# A nanobody against a META domain-containing protein

The target, a META domain-containing protein from Aestuariicella: MARQIIPTTCLLALVLGGGCTMKDDAQSAQTLSGVWHVDYIEGRGVIDNSPAHYQFHADNQLSGHATCNQFSGAYSVEQGEITIGELATTRKMCPPALMEQEQRLLEALKRVKRWKTDNGLMYLFDANGAELFRGGPWNK

The starting nanobody: QVQLQESGGGLVQAGGSLRLSCAASGSVISLGDTTWYRQAPGKQREWVATMTDDGQTLYASSVEGRFTLSRDNAKNTVYLQMNSLKPEDTAVYYCNLWIGRDFYWGQGTQVTVSS

Computed backbone of the complex, before any changes:
Amino acid sequence: MARQIIPTTCLLALVLGGGCTMKDDAQSAQTLSGVWHVDYIEGRGVIDNSPAHYQFHADNQLSGHATCNQFSGAYSVEQGEITIGELATTRKMCPPALMEQEQRLLEALKRVKRWKTDNGLMYLFDANGAELFRGGPWNK
Amino acid sequence: QVQLQESGGGLVQAGGSLRLSCAASGSVISLGDTTWYRQAPGKQREWVATMTDDGQTLYASSVEGRFTLSRDNAKNTVYLQMNSLKPEDTAVYYCNLWIGRDFYWGQGTQVTVSS
């Protein structure tokens, strides 16, 4: 009475399945890197000659120009989601149109949770998938 | 017609100091905000520090406490004092300056920090 069936098939499946999980996401942390113009804030175009831009640094620092003032802060990425910490800003006063755009930018920035790149453009989204920012590379 | 010229770069040993200058010339009425960026070989240009026209400063976390901005409005010049330099500070340093509603870039100055 020999009842030794070796289910080596499970081990063989593990050998064959050595690549069961594949990373094919455009959402890797490396696609977040770069310096990006802000061309649109919540679907509205920015003012002419807007200096607004941002950069997510490899050392978990976010920096940028909010139209009038510089800002910086910490960020993290977990499971494809960005969490932006408190932002330090300079406190220069600019003409009302620049201050209005800056306020919209900083308020929207606090809500950023996701991103994608498409055709060389960066898109940032809130938790519900609404577009917060859109812009191209800042290569100046 | 404004031109920016960075200077003060060079080769320095780790732990050493350099002072970079960004001098504006041409039709300059007053300095606005000044920002320093740097670019190491094979890396993106990264923000280093900003001084506003009213003297507020922000620094990247990698340089805070080691780098200090100052300016001389009479000479239309902004300075970056770099202390306790590390090999990872090796880069071409660029200044960006607002004058009126326009902004201008310098040509860059090389900083090399040897270990």

The site spans target strands carrying H53, H65 and Q70, loops around P51 and T90, and W138 near the C-terminus. The nanobody meets it with both CDR loops and framework, and is numbered sequentially rather than by an antibody scheme. All structures are computer models, and every binding outcome is a prediction drawn from them.

## CDR2

Problem: What happens if the starting binder receives the swap Q56F?

Solution: It is predicted to destabilize the complex. Binder Q56 rests against target T90 and R91 and hydrogen-bonds to the R91 backbone. Phenylalanine cannot make that bond, which may be why the variant cannot be placed reliably.

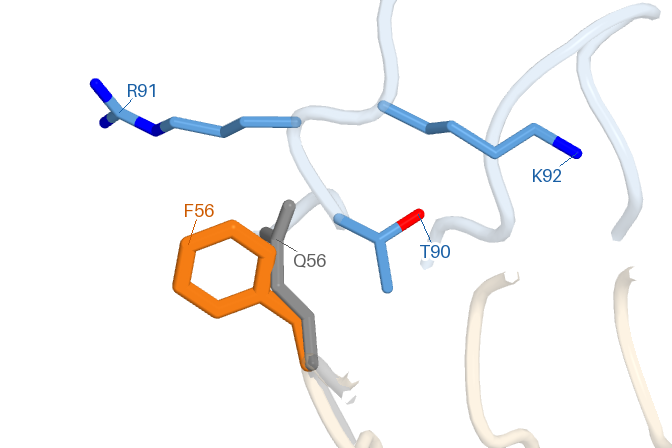
Q56F overlaid on the earlier pose near target T90, R91 and K92, with the old side chain gray, the new one orange and target residues blue. Here and below, any dashes link polar atoms that lie close in one sampled model; the text follows the consensus of the predictions, so the two can differ.

Problem: How does L58F fare on the same starting binder?

Solution: This swap is expected to hurt. Binder L58 nestles among target Q70, F71, A88 and T90. Phenylalanine is also hydrophobic, but its broad ring may fit poorly there, and the binding pose becomes uncertain.

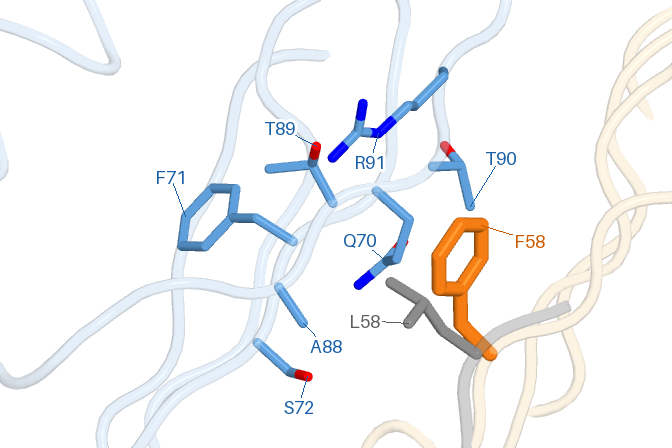
L58F overlaid on the earlier pose, beside target Q70, F71, A88 and T90.

Problem: What about a smaller residue, L58S?

Solution: Serine is predicted to destabilize the complex, and no dependable pose emerges. Short and polar, it probably leaves bare the target surface that leucine covers.

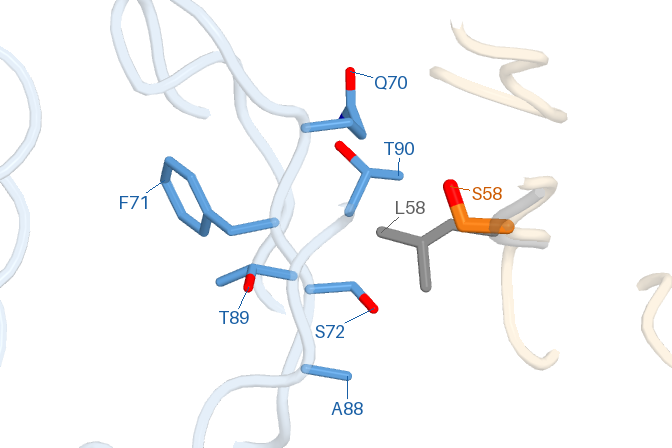
L58S overlaid on the earlier pose, with target Q70, F71 and A88 to T90.

Problem: And L58P?

Solution: Proline is expected to hurt too, leaving the placement in doubt. It lacks leucine's reach toward target F71 and A88 and may distort the binder's backbone. The starting design remains the current lead.

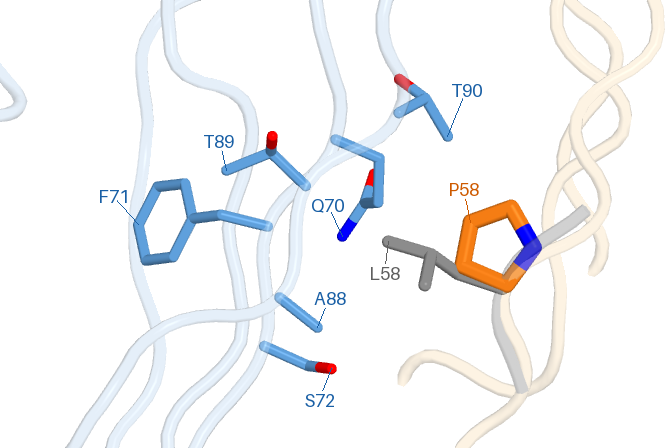
L58P overlaid on the earlier pose, facing target Q70, F71, A88 and T90.

Problem: What does D53A do?

Solution: It is predicted to stabilize the complex greatly, and the variant becomes the current lead. Binder D53 touches target K92 without forming a salt bridge, while alanine makes no lasting contact. Binder W98 gains contact with target H65, but binder T50 loses its hydrogen bond to target Q70, and binder Q56 parts from target T90. These changes do not readily explain the gain; perhaps the aspartate costs more to strip of water than it repays.

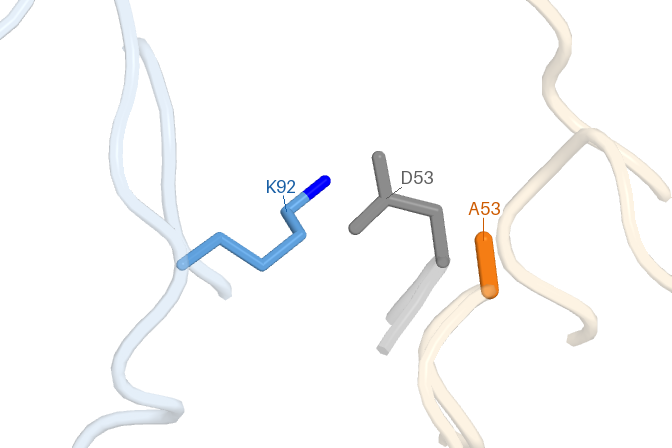
D53A beside target K92.

## CDR1 and CDR3

Problem: How do D33G, Y59R and W98F act together on the current lead?

Solution: The trio is expected to hurt badly, and the model finds no trustworthy arrangement. In the lead, binder D33 forms a salt bridge with target K92, Y59 grazes target S72, and W98 lies against target P51 and H65. Glycine cannot keep the salt bridge, but this step cannot single out one swap.

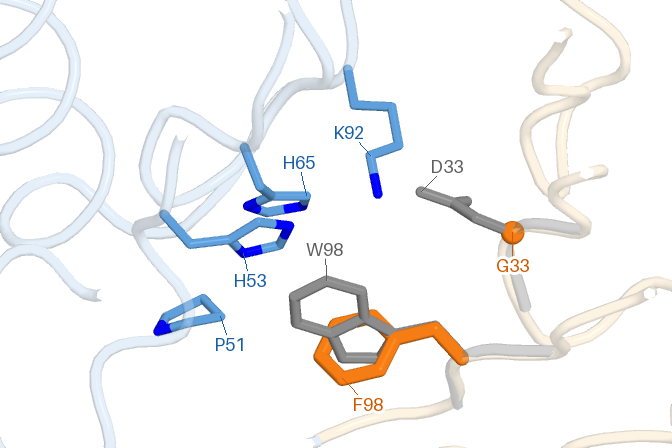
W98F and D33G overlaid on the earlier pose, with target P51, H53, H65 and K92.

Problem: What follows from D33K alone?

Solution: Strong destabilization is predicted, with no credible pose. A positive side chain replaces the negative partner of target K92, presumably turning attraction into repulsion.

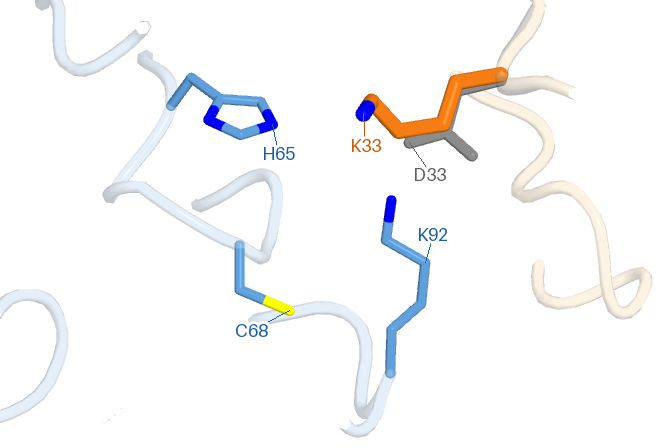
D33K overlaid on the earlier pose, near target H65, C68 and K92.

Problem: Does F103M change anything?

Solution: Predicted stability stays about level, so the swap is not kept. Methionine, like phenylalanine, offers a nonpolar surface to target W138 and K140. Elsewhere, binder R101 gains a hydrogen bond to the backbone of target D48, binder E46 moves away from the similarly charged target D59, and binder W98 loses target H65.

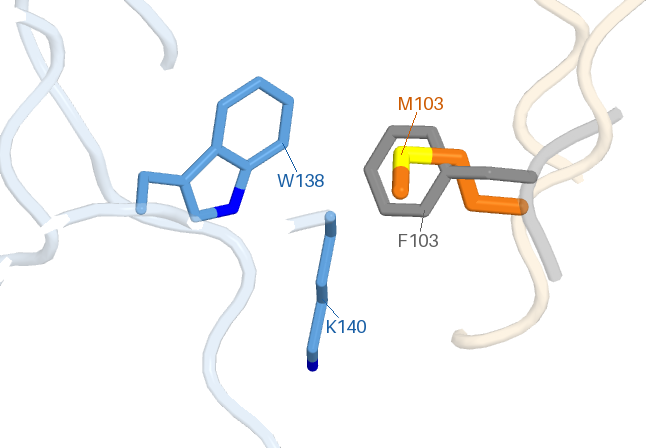
F103M next to target W138 and K140.

Problem: What is the effect of W98L?

Solution: It is expected to help substantially, and joins D53A in the current lead. Leucine touches target P51 and H65, just as tryptophan does. Binder Y37 gains contact with target W138, binder R101 reaches target I47 and the D48 backbone, and binder E46 leaves target D59. Some of these shifts also appear with the neutral F103M, so they are an incomplete explanation. The smaller side chain may let the surfaces settle together more closely.

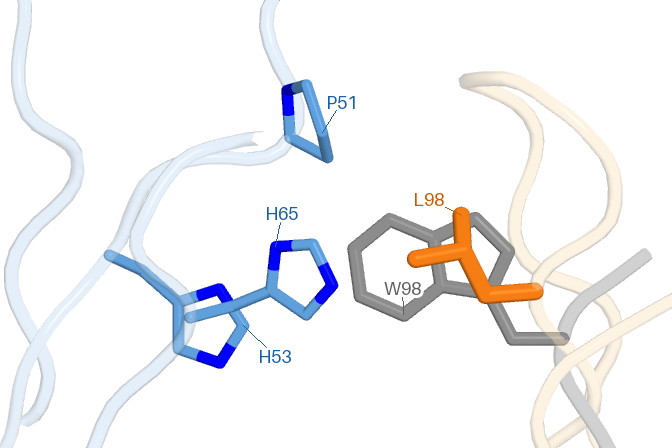
W98L with target P51, H53 and H65.

Problem: What comes of combining L31K, R101L and F103M?

Solution: Together they are predicted to stabilize the complex, and all three enter the current lead. Binder position 31 has no persistent contact before or after. Binder L101 keeps arginine's contacts with target I47, N49 and P51 and adds the target's L98, while the hydrogen bonds to D48 and N49 disappear. Binder F103, which in the preceding lead touches target P51, H53, W138 and K140, gives way to a methionine touching only W138. Binder S61 gains a hydrogen bond to target D59, and binder D102 loses one to target N49. Leucine plausibly suits this largely hydrophobic patch, but the credit belongs to the set.

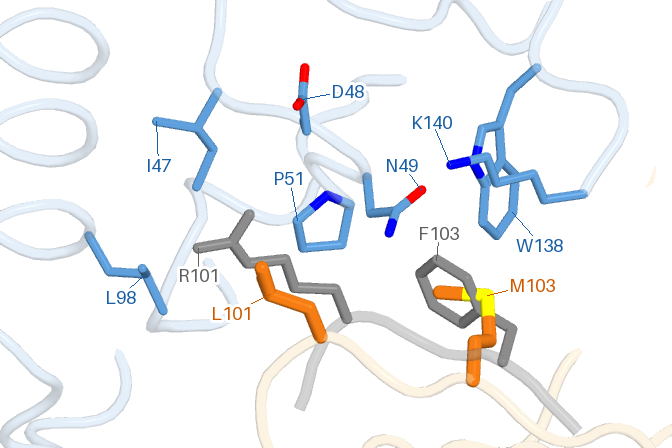
R101L and F103M among target I47, N49, P51, L98, W138 and K140.

Problem: Where does L101A take that design?

Solution: The swap is expected to hurt. Alanine only brushes target N49, giving up I47, P51 and the target's L98. Hydrogen bonds from binder Y37 to target H53 and from binder S61 to target D59 also go. The patch seems to need a side chain long enough to cover it.

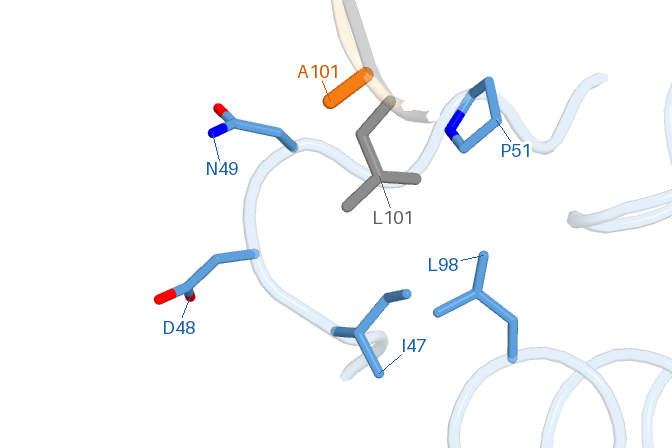
L101A opposite target I47, D48, N49, P51 and L98.

## Across the three CDRs

Problem: How does the current lead respond to T52Y, L58G and L101F?

Solution: The combination is predicted to destabilize the complex severely, and the binder adopts a different pose. Binder Y52 keeps target K92 but loses T90. G58 retains none of leucine's contacts, which in the lead include target T89. F101 touches target P51 and W138, abandoning I47, N49 and L98. With the whole binder shifted, the individual effects cannot be separated.

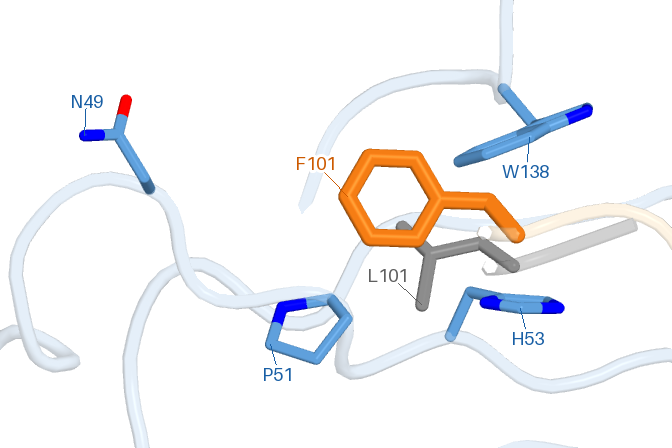
L101F with the old binder superposed on the new pose, near target N49, P51, H53 and W138.

Problem: What about L58Y, L98I and L101F together?

Solution: They are expected to hurt greatly, and no convincing pose results. The three binder leucines normally meet the target around F71, H65 and I47, respectively. Two rings and a beta-branched side chain may fit those surfaces poorly. L58Y echoes the earlier L58F, though none of these swaps is tested alone.

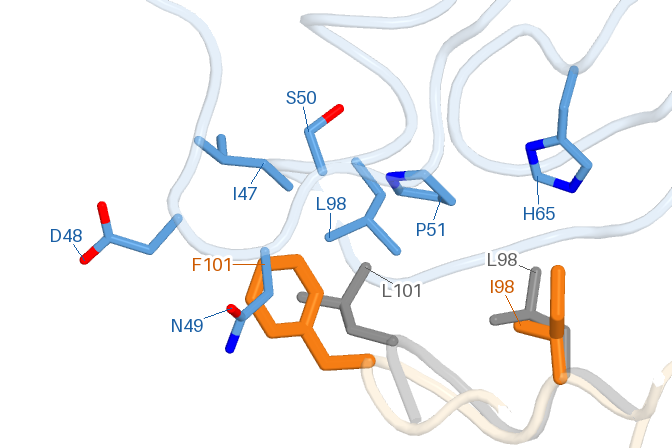
L101F and L98I overlaid on the earlier pose, with target I47 to P51, H65 and L98.

Problem: What happens with L58D?

Solution: A large destabilization is predicted, and the binder's position is unresolved. Aspartate brings charge to the spot where leucine covers target Q70, F71 and A88 to T90, probably a costly place to bury it.

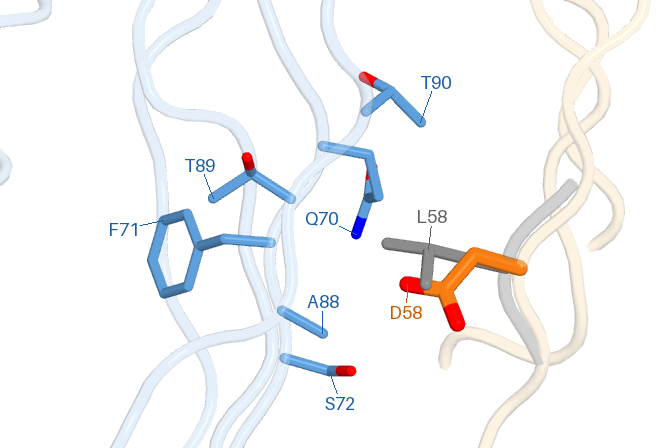
L58D overlaid on the earlier pose, against target Q70, F71 and A88 to T90.

Problem: How does D33N fare?

Solution: It is expected to hurt severely, again without a reliable pose. Asparagine is close to aspartate in shape but cannot form a salt bridge with target K92. Alongside D33K, this suggests that the negative charge itself matters.

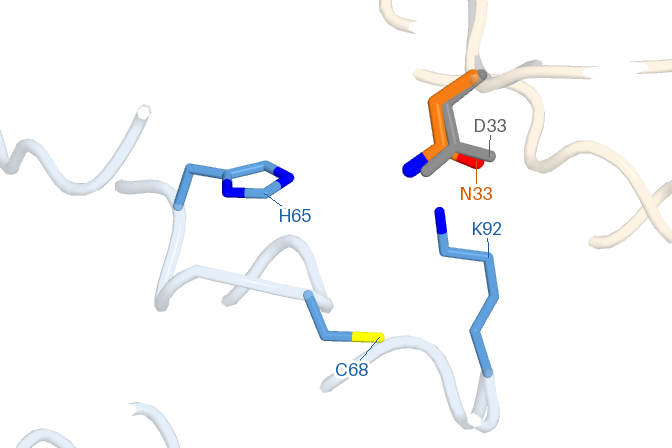
D33N overlaid on the earlier pose, beside target H65, C68 and K92.

## The whole interface

The best design carries L31K, D53A, W98L, R101L and F103M. Its interface is modelled with confidence, and it is predicted to be far more stable in complex than the starting nanobody.

Its sequence: QVQLQESGGGLVQAGGSLRLSCAASGSVISKGDTTWYRQAPGKQREWVATMTADGQTLYASSVEGRFTLSRDNAKNTVYLQMNSLKPEDTAVYYCNLLIGLDMYWGQGTQVTVSS

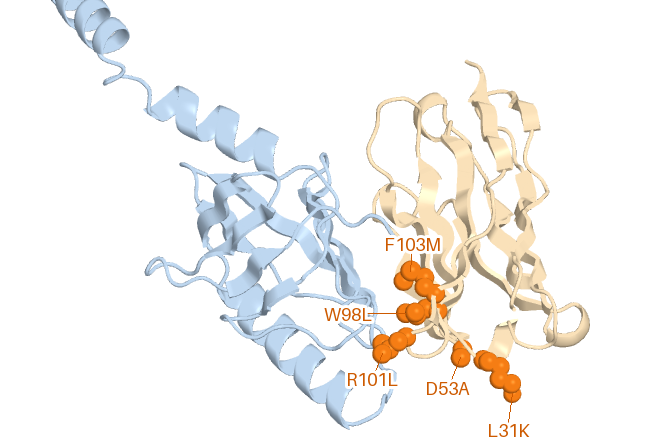
The final complex, with the target pale blue, the binder pale orange and the side chains that differ from the start as orange spheres.

The predictions favor a binder with aspartate at 33 to pair with target K92, glutamine at 56 to bond to the target R91 backbone, and leucine at 58 between target F71 and the A88 to T90 loop. In CDR3, they favor leucine at 98 against target P51 and H65, and leucine at 101 over target I47, P51 and L98. Binder 103 accepts phenylalanine or methionine beside target W138. Framework residues Y37, R45, W47 and W105 add contacts, though no step tests them.

The same predictions argue against removing or reversing the charge at binder 33, placing phenylalanine at 56, keeping aspartate at 53 or tryptophan at 98, and trimming 101 to alanine. At 58, they disfavor every replacement tried, whether aromatic, small or charged.